Q: The target is a VRR-NUC domain-containing protein: MKRHDCMPPPKEHEIQATFIYWVRLAEKTDWRLRLLFAVPNAGKRTRAEAAWMLAEGLRAGVPDIMLPFPSGPFVGLAIEFKRPGETTSEKQDDYITLLVDAGWLVVICTDSEAAVRTVQDYLRQEK
The starting binder is a nanobody: QVQLQESGGGLVQAGGSLRLSCAASGSISSIKLMGWYRQAPGKEREFVAGITSGGRTKYADSVKGRFTISRDNDTVYLQMNSLKPEDTAVYYCAASSQYYAWGAEYMSYWGQGTQVTVSS

In silico complex, binder last:
Amino acid sequence: MKRHDCMPPPKEHEIQATFIYWVRLAEKTDWRLRLLFAVPNAGKRTRAEAAWMLAEGLRAGVPDIMLPFPSGPFVGLAIEFKRPGETTSEKQDDYITLLVDAGWLVVICTDSEAAVRTVQDYLRQEK
Amino acid sequence: QVQLQESGGGLVQAGGSLRLSCAASGSISSIKLMGWYRQAPGKEREFVAGITSGGRTKYADSVKGRFTISRDNDTVYLQMNSLKPEDTAVYYCAASSQYYAWGAEYMSYWGQGTQVTVSS
């Protein structure tokens, strides 16, 4: 299963789910990861459900993963998952810009291993 | 891969103006941040000004009110007014495609630099 010619590329939610499996294991020995959460940006919704979520504060463009734990010069880490070759939308870019201004590190990851390394490197910064 | 090419540097008298340009080519759809950094002899490279893909700008305190960063498609400009001798440096264009942060360590691509010299 190592050759890409035989398999379709993974969808964003598959990349994210693989990353979250790692988080759930790692948080057993690193309590800081228990602060990490996913934003429910995807999924099928009825029109009424979508309206309720918007009325209750769902905001377009928020990154997929948030870790509100300060490390190094940053107040938090956010991760946006994209398949290779995909770009962020205008709403995503607008929100990400606000996060950067607020002191967040935001990282685009195209696979779960990159996201794991991103979290590990982020938490190593200390202070 | 992204290639960045600076232009517009030169010699100018104090109080004068220069406009730097940075043309980006290659896989530019992935660029999220572009900015200008400068390095004077014997000093560390420092952030000057940056612009996001969404058009938000940021400036170092030492250049606020004098420098303006702007973007037109895949070209970024730095308008430098009221130049001072302490602005003398090599100016580098930089871009990030993965990290949204302004530290030089988060920039993925760098130009070769253009010299700006401000005479007193």

A: All structures and binding effects here are computed predictions, not measurements.

Q: Numbering each chain sequentially, is Lys58Phe + Ala101Ser + Gly103Asp + Ser108Asp bad news for the binder?

A: Yes, predicted binding suffers badly. Of these binder residues, only Ala101 in CDR3 has a steady contact, against target Phe74. The mutant cannot be placed reliably, and no single mutation can be blamed. The start remains the parent sequence.

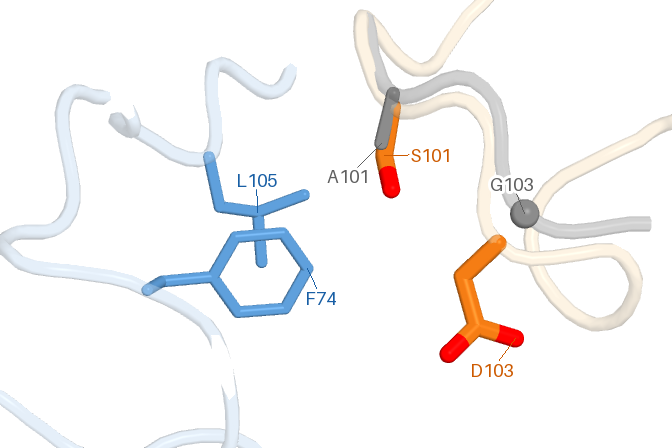
Ala101Ser + Gly103Asp near target Phe74 and Leu105, with old side chains gray, new ones orange and target residues blue. Throughout, dashed lines are the polar contacts of just the one model drawn; the text follows the consensus of the predictions, so the two can differ.

Q: Does Ile28Thr + Ala101Asn + Gly103Asn + Glu105Pro make a weaker binder?

A: Yes, much weaker in the prediction, with no dependable complex. Again only binder Ala101 had a steady partner. Polar asparagine may suit target Phe74 poorly, but losing glycine or adding proline could also reshape CDR3.

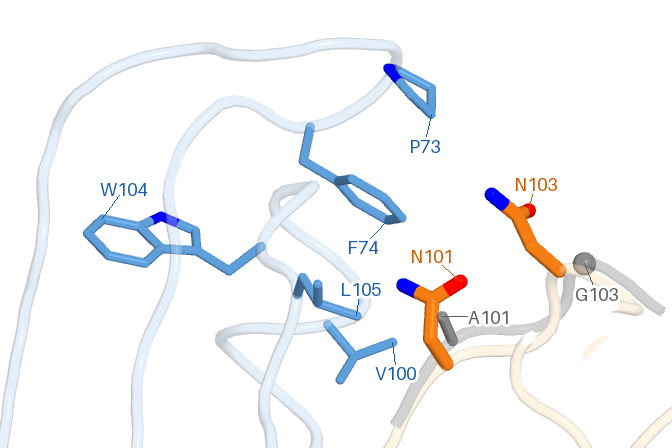
Ala101Asn + Gly103Asn near target Phe74, Trp104 and Leu105.

Q: Does the nanobody do better with Arg56Ser + Gln98Asn + Glu105Leu + Tyr106Phe?

A: No, computed binding is far worse. In the parent sequence, Arg56 forms a salt bridge with target Asp101, Gln98 hydrogen-bonds to target Ile108, and Tyr106 rests on target Phe74 and Leu105. Serine cannot keep that salt bridge, a plausible cost, but the new arrangement is too uncertain to inspect.

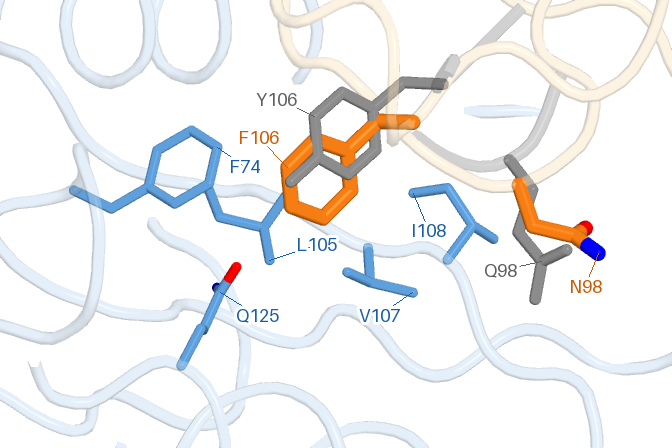
Gln98Asn + Tyr106Phe near target Phe74, Leu105 and Ile108.

Q: Can Tyr106Phe alone out-bind the parent sequence?

A: No, it is predicted to fall far short, with no trustworthy placement. Phenylalanine drops only the hydroxyl and keeps the ring that lay against target Phe74 and Leu105, so the contacts do not explain this.

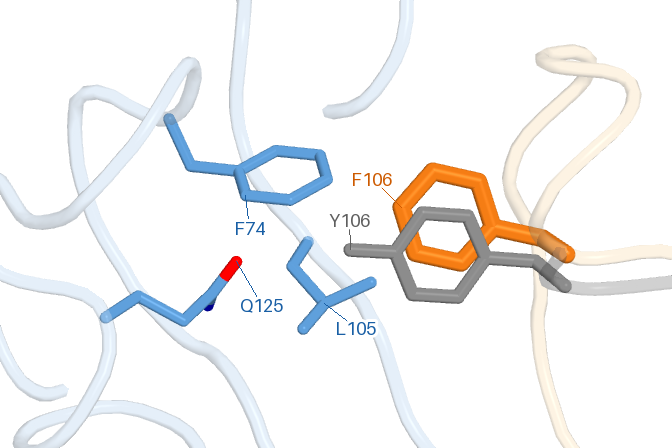
Tyr106Phe near target Phe74, Leu105 and Gln125.

Q: Would Ala101Ser by itself be a step backward?

A: Yes, modelled binding worsens, and the binder's position becomes uncertain. Alanine's methyl group sat against target Phe74. Serine adds a hydroxyl, which may be costly to bury beside a nonpolar ring.

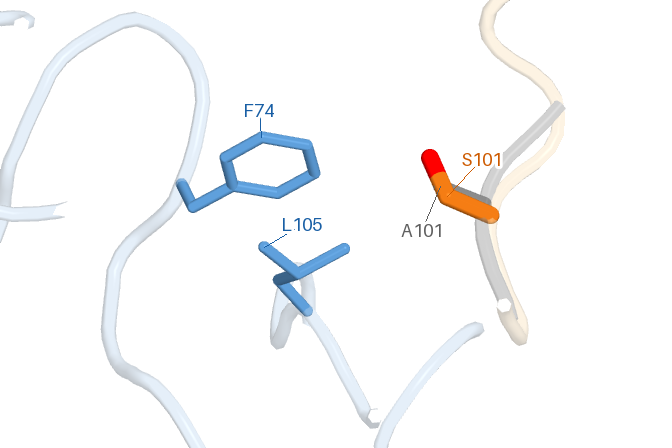
Ala101Ser near target Phe74 and Leu105.

Q: Is Tyr100Asn + Tyr106Phe bad news?

A: Yes, expected binding drops sharply, leaving no credible complex. Binder Tyr100 in CDR3 lay among target Ile96, Val100, Val106 and Ile108, a hydrophobic patch that small, polar asparagine would probably cover poorly. However, Tyr106Phe is already very damaging alone, so asparagine's share is unknown.

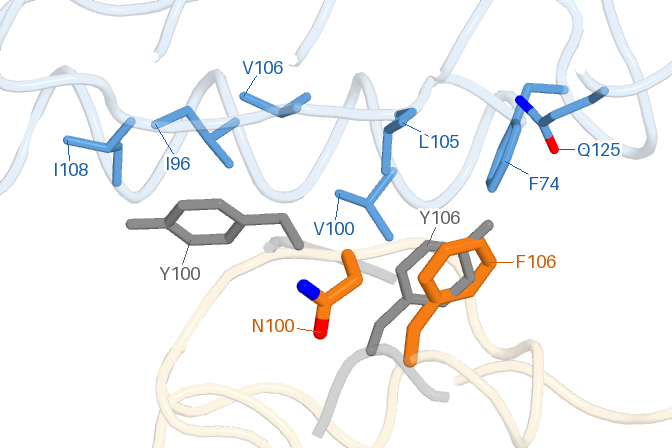
Tyr100Asn + Tyr106Phe near target Phe74, Ile96, Leu105 and Val106.

Q: Does Lys58Phe + Ala101Ser weaken the binder?

A: Yes, it is predicted to be weaker, and its placement is unresolved. Binder Lys58 in CDR2 had no steady contact, and phenylalanine there does not rescue the serine substitution at the position facing target Phe74.

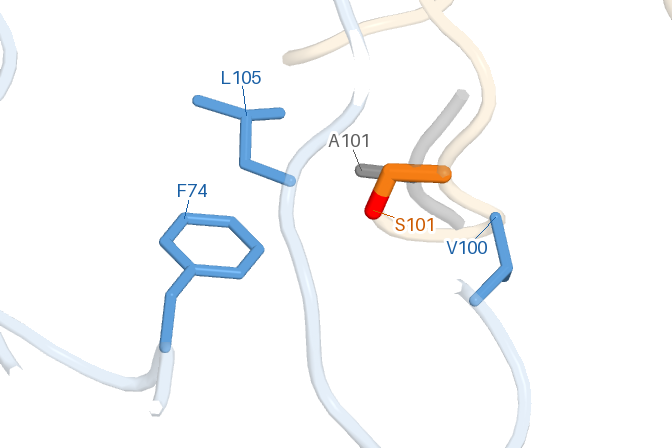
Ala101Ser near target Phe74, Val100 and Leu105.

Q: Does the binder do better with Ser29Thr + Ser97Arg + Tyr99Val + Tyr106Phe?

A: Yes, predicted binding is better, and this candidate becomes the parent sequence. Binder Val99 rests on target Val107, as tyrosine did, and Phe106 keeps the contacts with target Phe74 and Leu105. Binder Ser29 and Ser97 only grazed the target, and their replacements have no steady partners. Elsewhere, binder Arg56 stops leaning on target Thr97, and binder Gln98 loses its side-chain hydrogen bond to target Ile108.

These contacts do not account for the gain. Still, Tyr106Phe is tolerated here despite failing alone, so its effect appears to depend on the surrounding sequence.

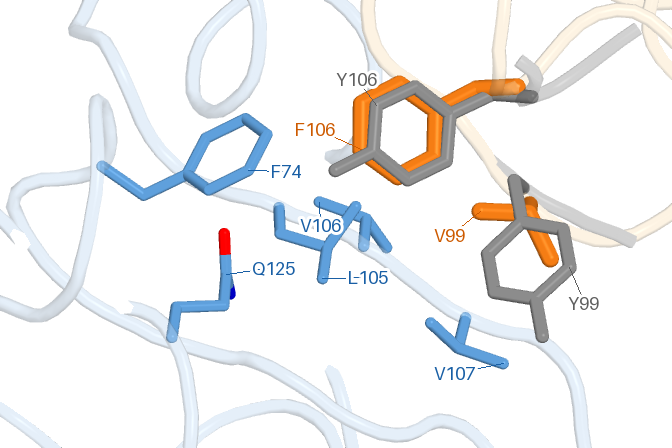
Tyr106Phe + Tyr99Val near target Phe74, Leu105 and Val107.

Q: Can a Tyr100Arg candidate out-bind this new parent sequence?

A: No, it falls far short in the prediction and finds no convincing fit. Binder Tyr100 covered target Ile96, Val106 and Ile108 while pairing backbones with Val106. A flexible, charged side chain is probably a poor substitute for a ring on that nonpolar surface.

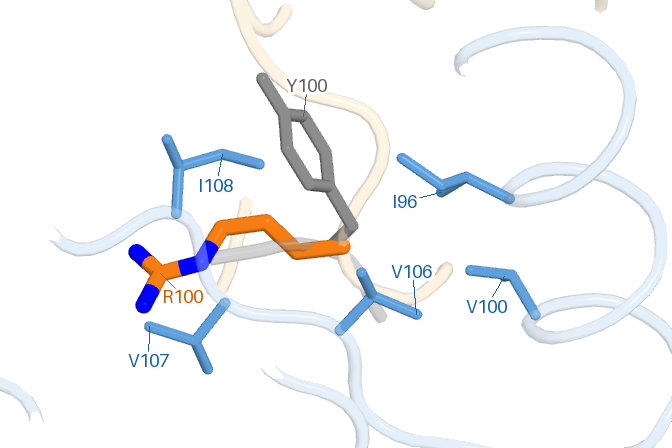
Tyr100Arg near target Ile96, Val106 and Ile108.

Q: Would Gln98Asn be a step backward?

A: No, it is a predicted step forward, and it joins the parent sequence. This CDR3 position keeps its backbone hydrogen bond with target Ile108. Where glutamine pressed against that residue, the shorter asparagine hydrogen-bonds to its backbone, and binder Arg56 also gains a hydrogen bond to target Thr97. The shorter amide may fit the target strand's edge more comfortably.

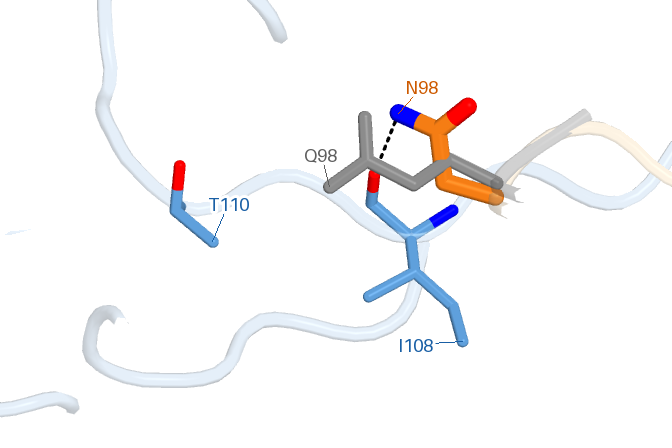
Gln98Asn near target Ile108 and Thr110.

Q: Is Lys32Gly + Leu33Phe + Thr52Ile + Tyr100Arg bad news?

A: Yes, computed binding suffers greatly. Binder Lys32 in CDR1 hydrogen-bonded to target Thr88, formed a salt bridge with target Asp93 and lay along target Ile96. Glycine does none of this. Binder Phe33 has no steady contact, and position 52 shifts from target Thr97 to Asp93. Binder Arg100 keeps target Ile96 and Val106 but loses Ile108, while binder Arg56 loses its hydrogen bond to target Thr97 and its contact with Leu98. Removing the lysine probably hurts, though Tyr100Arg was very costly even alone.

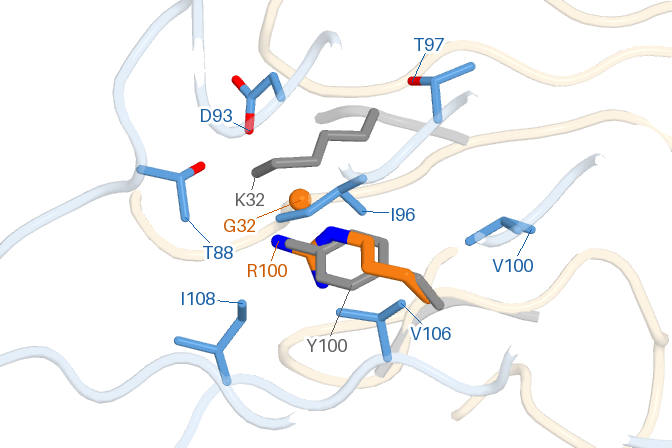
Tyr100Arg + Lys32Gly near target Thr88, Asp93, Ile96 and Ile108.

Q: Does Phe106Val make a weaker binder?

A: Yes, it is predicted to be much weaker, with no reliable docking. The CDR3 ring spanned target Phe74 and Leu105. Valine is hydrophobic too, but probably too short to do the same job.

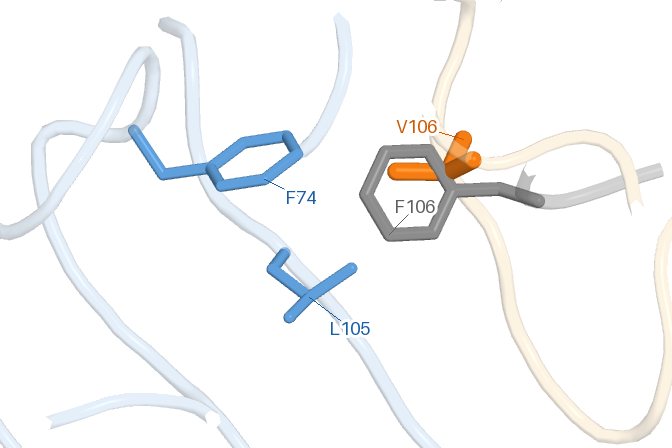
Phe106Val near target Phe74 and Leu105.

Q: Does the binder do better with Phe106Trp?

A: No, modelled binding is about the same, so Phe106 stays. Tryptophan also lies against target Phe74 and Leu105, suggesting that a larger ring fits but adds little.

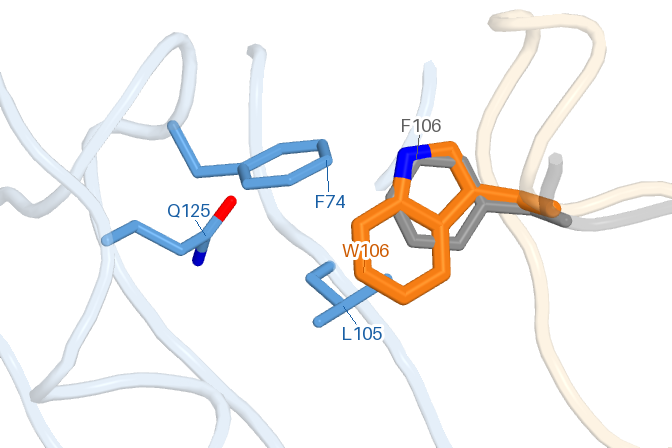
Phe106Trp near target Phe74, Leu105 and Gln125.

Q: Can Thr52Ser + Tyr100Phe out-bind the parent sequence?

A: Yes, it is predicted to, and both mutations are kept. Binder Ser52 in CDR2 still meets target Thr97. Binder Phe100 retains the contacts with target Ile96, Val106 and Ile108, including the backbone bond to Val106, while binder Asn98 loses its side-chain bond to target Ile108. Shedding tyrosine's hydroxyl may suit the hydrophobic patch, but neither mutation can be credited separately.

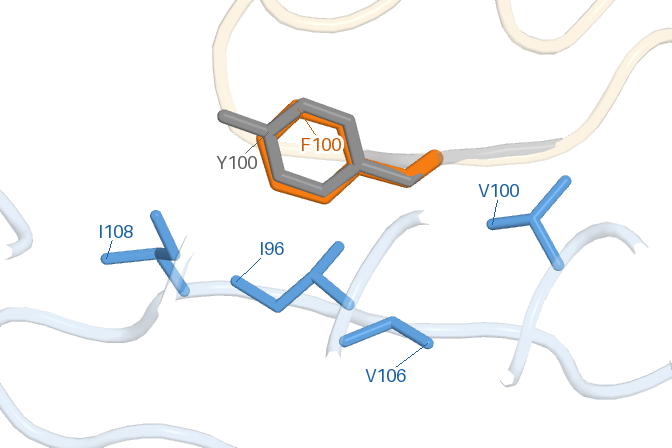
Tyr100Phe near target Ile96, Val100, Val106 and Ile108.

Q: Would Ser52Thr + Arg97Phe + Val99Ser + Phe100Tyr be a step backward?

A: Yes, predicted binding worsens greatly, and no clear complex emerges. The mutations at 52 and 100 merely restore the previous parent sequence, which had a defined interface, so suspicion also falls on the others. Binder Arg97 had no steady contact, whereas Val99 lay against target Val107, a nonpolar partner that serine may suit poorly.

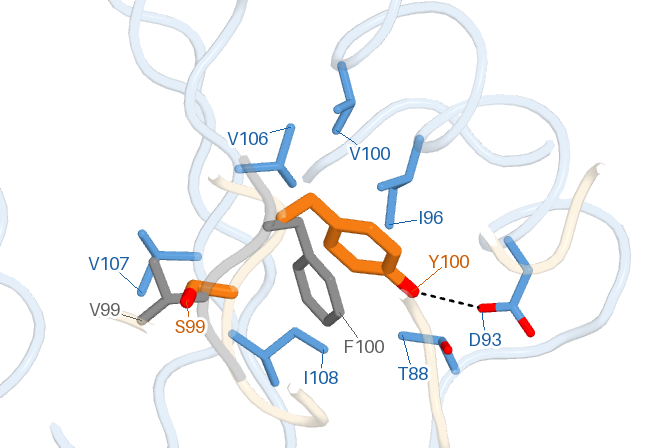
Phe100Tyr + Val99Ser near target Ile96, Val106, Val107 and Ile108.

Q: Which design is best overall?

A: The one carrying Ser29Thr + Thr52Ser + Ser97Arg + Gln98Asn + Tyr99Val + Tyr100Phe + Tyr106Phe, predicted to bind far better than the start: QVQLQESGGGLVQAGGSLRLSCAASGSITSIKLMGWYRQAPGKEREFVAGISSGGRTKYADSVKGRFTISRDNDTVYLQMNSLKPEDTAVYYCAASRNVFAWGAEFMSYWGQGTQVTVSS

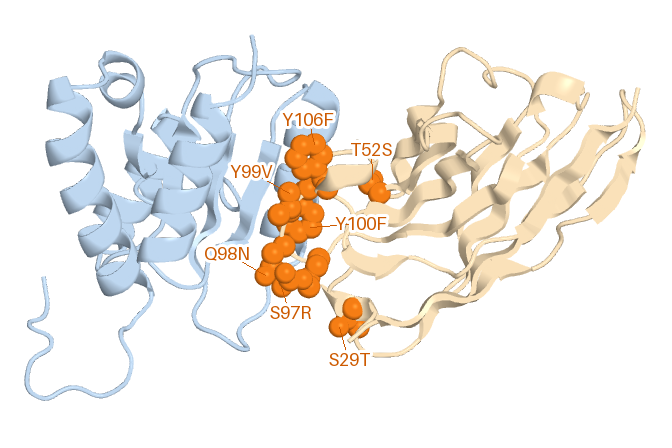
The final complex, with the target pale blue, the binder pale orange and side chains that differ from the start as orange spheres.

Q: What does this target want from a binder?

A: The predictions favor a CDR3 that pairs its backbone with target Val106 and Ile108 and covers the nonpolar surface around them. That means an aromatic ring at binder position 100, phenylalanine in the best design, against target Ile96, Val106 and Ile108. It also means phenylalanine or tryptophan at binder position 106, over target Phe74 and Leu105. Binder Asn98 suits the strand's edge, while binder Val99, Ala101 and Trp102 meet target Val107, Phe74 and Val100, respectively.

Along the target helix, the favored design keeps positive charges: binder Lys32 for target Asp93 and binder Arg56 for target Asp101, with small binder Ser52 against target Thr97.

The predictions disfavor arginine at binder position 100, valine at 106 and serine at 101. Removing Lys32 or Arg56 also looks risky, though that evidence comes only from combined mutations. As Tyr106Phe shows, any of these preferences may shift with the rest of the sequence.